Substitutions in a minibinder against an Archangiaceae ester cyclase

The target is an ester cyclase from Archangiaceae.

Target sequence: MNAQQARELYERYLTRLYVQRDVESMTDFFAPDVVAQPLPAGLPEGVPGLKLMARVWLESFSDIRFTIHSFLYDQGLVAVRLAVTGVHTGSFMGIAPTGRRVEITDHPHFRLHNGKVVEIWDQLDMMSLLQQLGAIPPAVQAA

Starting binder sequence: SSDEEKFEKRKKWFEKELASMMAEILRLLELYANSGGADAADYYQQFNYIWPIYAFALFYYEKNFVN

A model of the two together, with the target as the first chain:
Amino acid sequence: MNAQQARELYERYLTRLYVQRDVESMTDFFAPDVVAQPLPAGLPEGVPGLKLMARVWLESFSDIRFTIHSFLYDQGLVAVRLAVTGVHTGSFMGIAPTGRRVEITDHPHFRLHNGKVVEIWDQLDMMSLLQQLGAIPPAVQAA
Amino acid sequence: SSDEEKFEKRKKWFEKELASMMAEILRLLELYANSGGADAADYYQQFNYIWPIYAFALFYYEKNFVN
């Protein structure tokens, strides 16, 4: 697999899972025993845990869109910088739908083996997300 | 142990873990709100790490142990 193939794989993943909202497509992109970091304690390991996390996003947000700003590939390791936008139209972790459009930057890293993701590191900017939803106070602006 | 005992043990484990994570989240929000500079970035990153762990665990708990 080369860098162009890895990018096309990632773009298909984003499209099928988040744009087409097809959770079952995750089995085409992730190894069954994929290691997610972090993995919330008590959640299933592997693809079942990833599907559960994906369902949270899909139930809570509509019109999810991506812009890839950087895509680096070297020897099976992928590093991405992207913007993710969506509209808060469903309950998100007990937060009633606000109808707000949000935009966050994400920096996932993942390891590919035989055309499937075997390990993924991802940590979203949750503070910014919650501030944009009005669930916690925004950052203080300089006067 | 019975299936009922396993269910109750796992439910209580989740409740304990969720309570612990919520306490840490509230502590981090307070520290972040009261920070005046360099420490704010550290609390921001700690919050971004723990909040999604708590949120997904809460989602799983509600789906599997609460109607």

All structures and effects described here are computed predictions, and real binding may differ.

If the binder is given Y44H/Y60L, it is predicted to bind the target less well. Both positions lie in its second helix. Tyr44 hydrogen bonds to the target's Asp125 and Ser128 backbone and rests against Met127, while binder Tyr60 covers target Pro44 and Leu52. The variant cannot be placed reliably on the target. Shorter side chains may fail to reach these partners, but neither substitution can be blamed alone. The starting design remains the current lead.

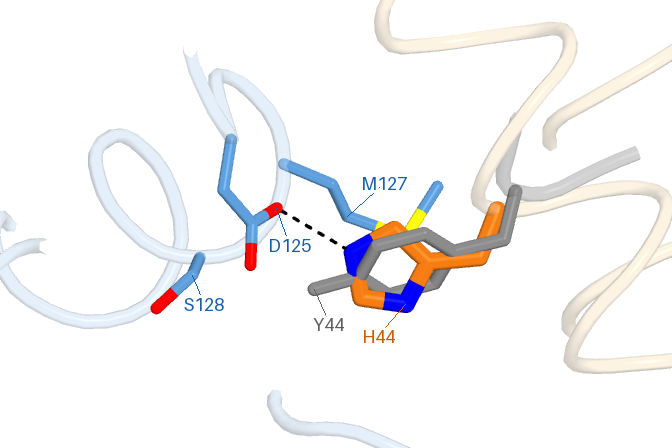
Y44H with target Asp125, Met127 and Ser128, showing the old side chain in gray, the new one in orange and target residues in blue. Each close-up shows one of several predicted models, with close polar atoms joined by dashes; the text goes by what most predictions agree on, which may be fewer bonds.

For Q45H, also in the second helix, predicted binding stays about level. Binder Gln45 hydrogen bonds to target Gln123 through its own backbone, whereas histidine only grazes that residue. The glutamine side chain probably contributes little, and the substitution is not kept.

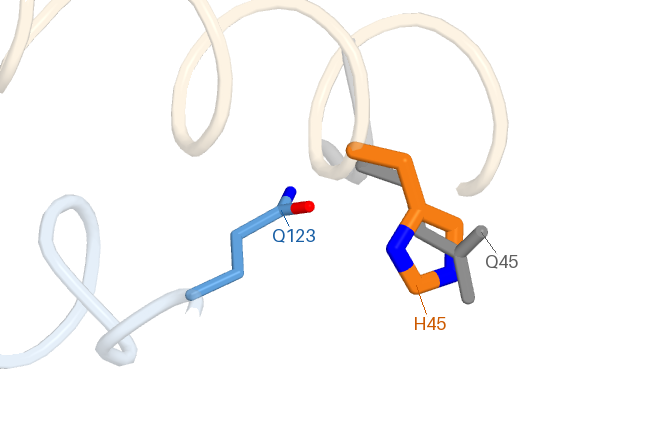
Q45H beside target Gln123.

R10S, in the binder's first helix, is modelled as unfavorable for binding. Arg10 makes only glancing contact with target Gly42, yet the serine variant has no dependable bound arrangement. So slight a contact does not explain the loss. Arg10 stays.

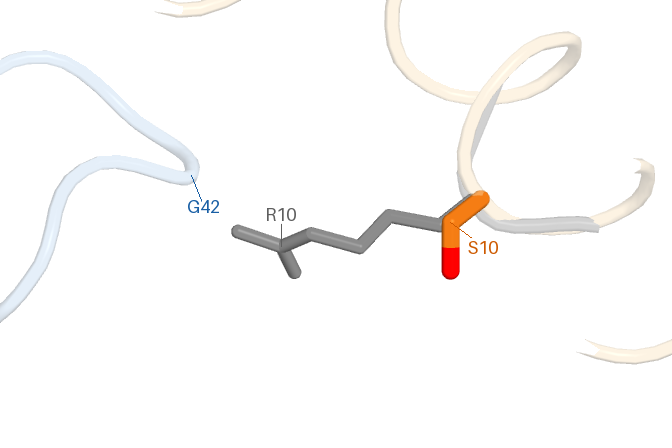
R10S near target Gly42, with the variant superimposed on the earlier design's pose.

The expected outcome of R10A/Q45R is a loss of binding. The substitutions replace the binder residues next to target Gly42 and Gln123, and the resulting complex is too uncertain to read. Since shortening Arg10 to serine is harmful alone, alanine there is a plausible cause, although Arg45 may contribute. Neither is kept.

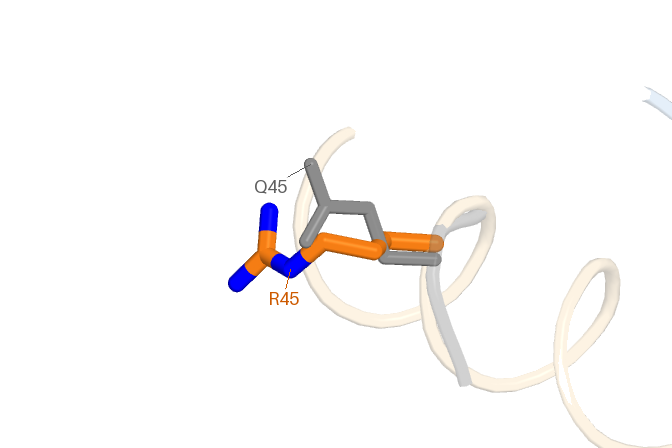
Q45R superimposed on the earlier design's pose, with no target residue near enough to draw.

With F47Y in its second helix, the binder is expected to bind more weakly. Phe47 sits against the target's Met126, Met127 and Leu130, all nonpolar. Tyrosine adds only a hydroxyl, which would be costly to bury there without a hydrogen bond partner. That is an inference, because the variant's placement is unreliable. The current lead is unchanged.

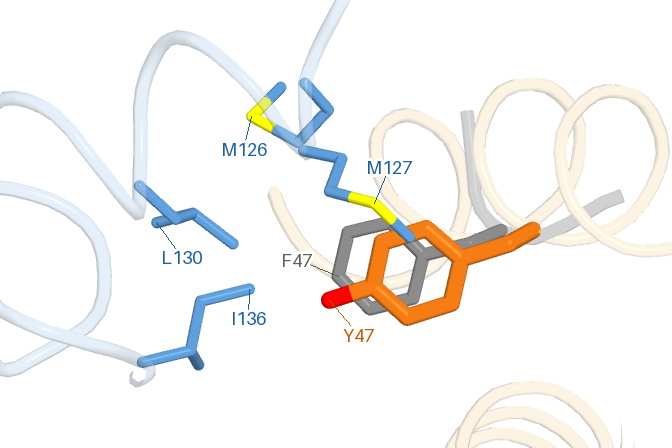
F47Y among target Met126, Met127, Leu130 and Ile136.

For A55M/F59L, predicted binding moves downward. Further along the second helix, binder Ala55 lies against target Met93, and binder Phe59 against target Leu52 and Val56. No trustworthy complex emerges for the variant. Methionine may crowd a space suited to alanine, or leucine may fit less well than the ring, and the pair cannot separate these possibilities. Both are dropped.

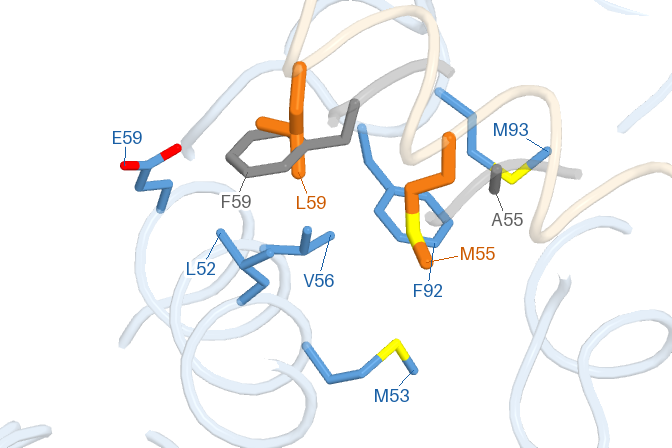
A55M/F59L with target Leu52, Met53, Val56, Glu59, Phe92 and Met93.

Y49T is predicted to be unfavorable. Tyr49, in the binder's second helix, leans on target Pro38 and Gln123, while the contacts of threonine are uncertain. Aromatic rings pair well with proline, and threonine is both short and less suited to a helix, so either property could account for the loss. Tyr49 stays.

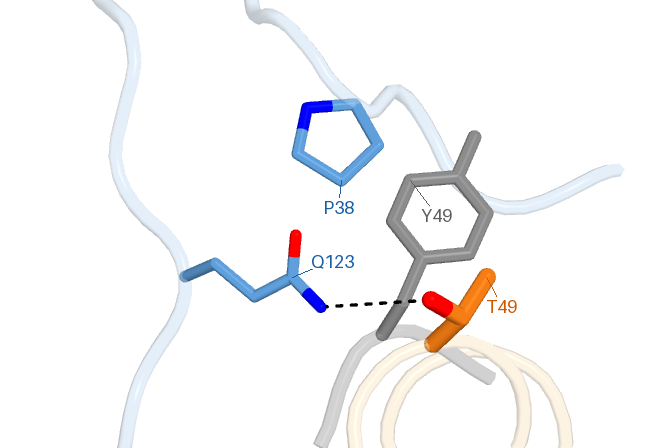
Y49T with target Pro38 and Gln123.

The computed outcome of P52Q is a large gain in binding. Pro52, in the middle of the binder's second helix, touches only target Met126. Glutamine keeps that contact, lies along Gln123 and hydrogen bonds to the target backbone at Asp122 and Leu124. Its amide offers polar groups that proline lacks, and removing a proline probably steadies the helix too.

Elsewhere, binder Phe14, Tyr54 and Phe59 gain contact with target Leu43, Met93 and Arg55, respectively, while binder Phe47 leaves target Met126 and binder Phe56 leaves target Met93. This variant becomes the current lead.

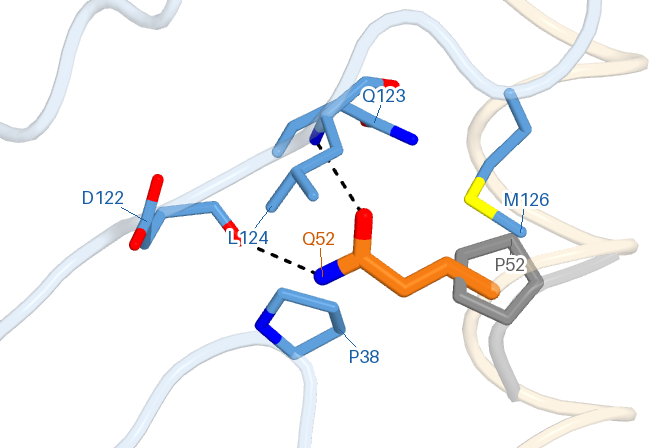
P52Q with target Pro38, Asp122, Gln123, Leu124 and Met126.

Given A33M, the binder is predicted to bind much like the current lead. Ala33, in the first helix, only brushes Gln141 and Ala143 at the target's C-terminal end, and methionine reaches target Val140. Binder Gln52 gains a hydrogen bond to target Gln123 as binder Tyr49 loses contact with it. Extra packing at the target's tail appears to be worth little, and Ala33 is retained.

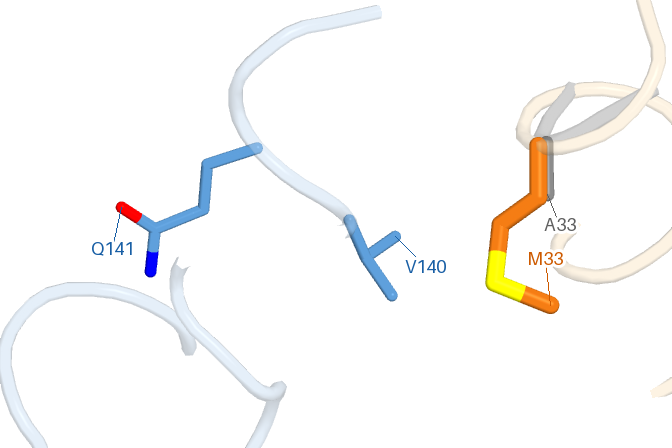
A33M near target Val140 and Gln141.

For L29I, modelled binding moves neither clearly up nor down. Leu29, in the binder's first helix, touches target Met127, whereas isoleucine meets Val140 instead. Target Gln123 again trades its contact with binder Tyr49 for a hydrogen bond with Gln52. One nonpolar contact seems to stand in for another, and the current lead keeps Leu29.

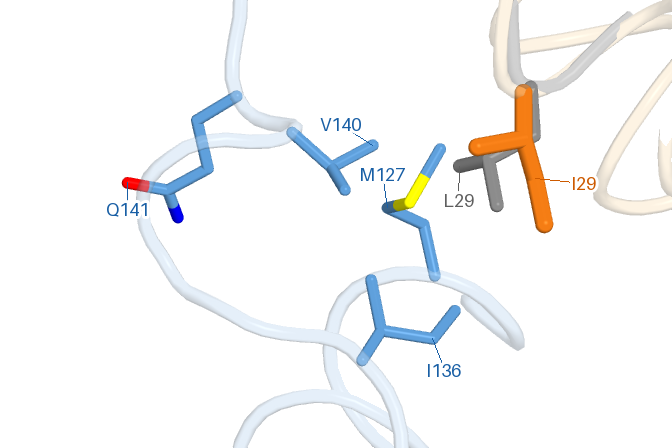
L29I with target Met127, Ile136, Val140 and Gln141.

W51L/I53L is computed to be favorable for binding. These positions flank Gln52 in the binder's second helix. Leu51 retains the tryptophan's contacts with target Met93, Met126 and Leu130, so a large ring seems unnecessary. Leu53 keeps the isoleucine's contacts with target Pro38 and Pro40 and adds Leu39.

Binder Gln52 now touches target Pro38 and hydrogen bonds to Gln123, and binder Ala57 meets target Pro40. Binder Phe47 and Tyr49 lose target Leu130 and Gln123, respectively. A closer fit to the proline-rich loop may explain the gain, as may leucine's preference for helices, but neither substitution is tested alone. Both enter the current lead.

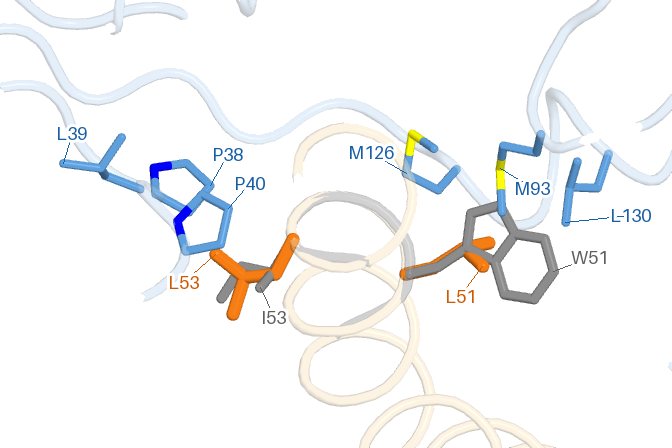
W51L/I53L with target Pro38, Leu39, Pro40, Met93, Met126 and Leu130.

The predicted outcome of Q52R/L58F is no real change in binding. Binder Arg52 keeps the hydrogen bond to the backbone of target Asp122 and adds a salt bridge to its side chain, but gives up glutamine's hydrogen bonds to Gln123 and Leu124. Later in the same helix, Phe58 retains leucine's contact with target Met93 and extends to Gly94. Binder Ala55 gains target Phe92, while binder Asn48 loses its bond to target Gln123 and Ala57 leaves target Pro40. Gains and losses may cancel, and the pair is not carried forward.

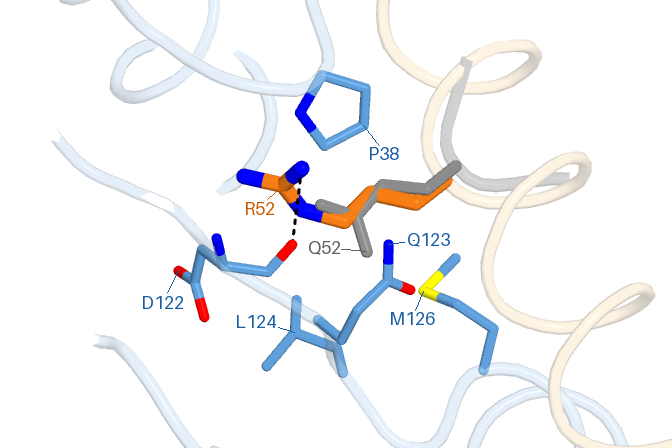
Q52R with target Pro38, Asp122, Gln123, Leu124 and Met126.

If the binder is given Y44K/F47L, it is expected to bind better. Early in the second helix, Lys44 replaces tyrosine's hydrogen bond to target Asp125 with a salt bridge and still lies against Met127. Binder Leu47 keeps phenylalanine's contact with target Met127 but lets go of Ile136. Binder Leu51 shifts from target Met93 to Met127, and binder Asn48 loses some packing against target Met126.

Pairing a positive charge with the aspartate is a plausible source of the gain, and leucine keeps position 47 nonpolar, though their separate contributions are unknown. The variant becomes the current lead.

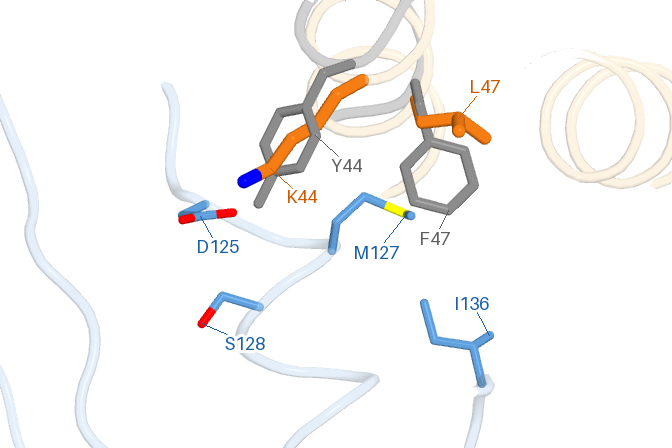
Y44K/F47L with target Asp125, Met127, Ser128 and Ile136.

For F56Y/F59A, late in the second helix, predicted binding holds roughly steady. Binder Tyr56 occupies the same site as phenylalanine, among target Pro40, Met53, Val56 and Trp57, and adds a hydrogen bond to Trp57. Binder Ala59 hardly reaches target Val56, where Phe59 spans Leu52, Arg55, Val56 and Glu59. Binder Gln52 also loses packing against target Gln123. The new bond may offset the lost surface, or both may matter little. The current lead keeps both phenylalanines.

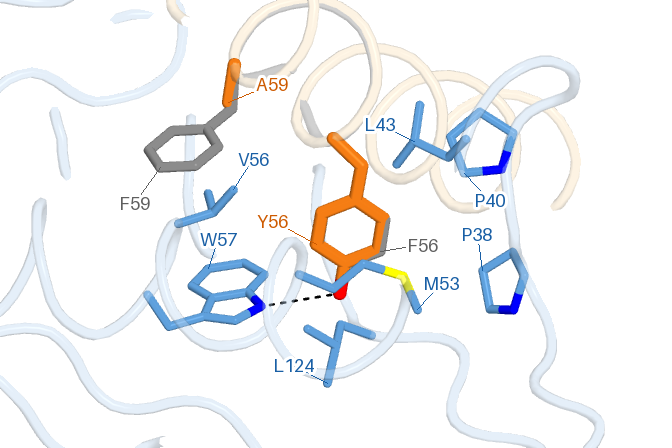
F56Y/F59A with target Pro38, Pro40, Leu43, Met53, Val56, Trp57 and Leu124.

L53Y/A55K is modelled as strongly unfavorable. Binder Tyr53 meets the same target residues as leucine, Pro38 through Pro40. Binder Lys55 keeps alanine's contacts with target Phe92 and Met93 and reaches Val56 and Met126, which puts a charge in nonpolar surroundings. Meanwhile binder Gln52 loses target Met126, and binder Phe56 loses target Trp57. An unpaired charge, or added bulk at either position, probably disturbs the middle of the second helix's interface. Neither substitution is kept.

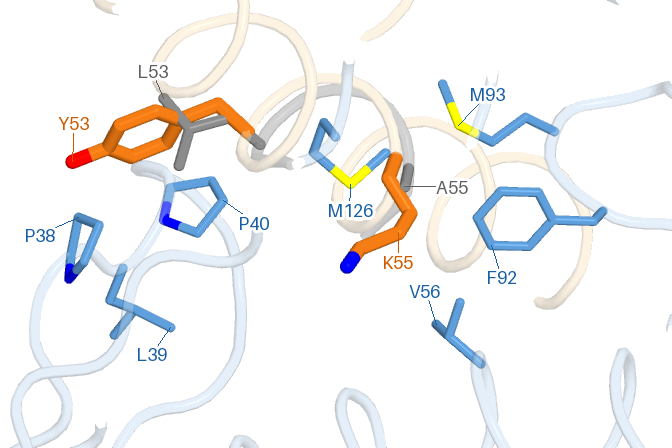
L53Y/A55K with target Pro38, Leu39, Pro40, Val56, Phe92, Met93 and Met126.

The expected outcome of W13S/Q52N is weaker binding. Trp13, in the binder's first helix, covers target Ala41 and Gly42, while serine makes no consistent contact. Binder Asn52, a methylene shorter than glutamine, still touches target Gln123 and bonds to the Leu124 backbone, but loses the hydrogen bonds to Asp122 and Gln123 and the contacts with Pro38 and Met126.

Binder Arg10 loses a hydrogen bond to the target's Gly42 backbone, binder Phe14 leaves target Leu43, and binder Asn48 exchanges a bond to target Gln123 for one to Asp125. Reduced reach at either substituted position could explain the result, and the pair is dropped.

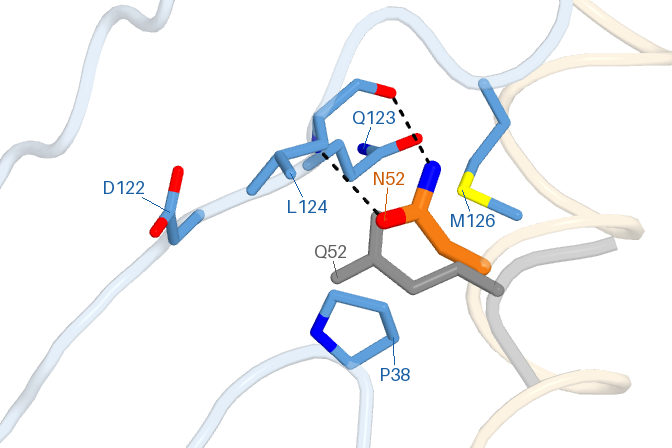
Q52N with target Pro38, Asp122, Gln123, Leu124 and Met126.

The best design overall carries Y44K/F47L/W51L/P52Q/I53L. It is predicted to bind far better than the starting design, and its interface is modelled with confidence.

Final binder sequence: SSDEEKFEKRKKWFEKELASMMAEILRLLELYANSGGADAADYKQQLNYILQLYAFALFYYEKNFVN

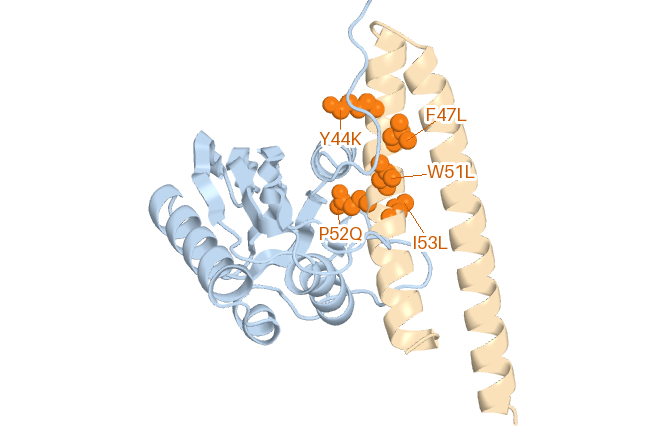
The whole final complex, with the target in pale blue, the binder in pale orange and side chains that differ from the start as orange spheres.

The predictions favor a binder whose second helix carries most of the interface, with polar side chains facing the target from Asp122 to Met127. The clearest preference is at binder position 52, for a residue long enough to hydrogen bond to the target backbone. Glutamine serves well, and arginine is tolerated alongside L58F. Binder Asn48 bonds to the backbone of target Met126 and Met127, and lysine at binder position 44 complements target Asp125.

Around these, the predictions favor nonpolar packing. Binder Leu47 and Leu51 lie against target Met127, and binder Tyr49 and Leu53 against the loop at target Pro38, although the evidence for the leucines and Lys44 comes from paired substitutions. An aromatic ring at binder position 56 suits the patch around target Trp57. In the first helix, Arg10, Trp13 and Phe14 hold the loop around target Gly42, whereas the substitutions at 29 and 33 make little difference.

The predictions argue against proline at binder position 52, tyrosine at 47, threonine at 49 and a short side chain at 10. Less certainly, they favor keeping position 55 small and uncharged beside target Phe92 and Met93, since both paired variants that enlarge it are predicted to bind worse.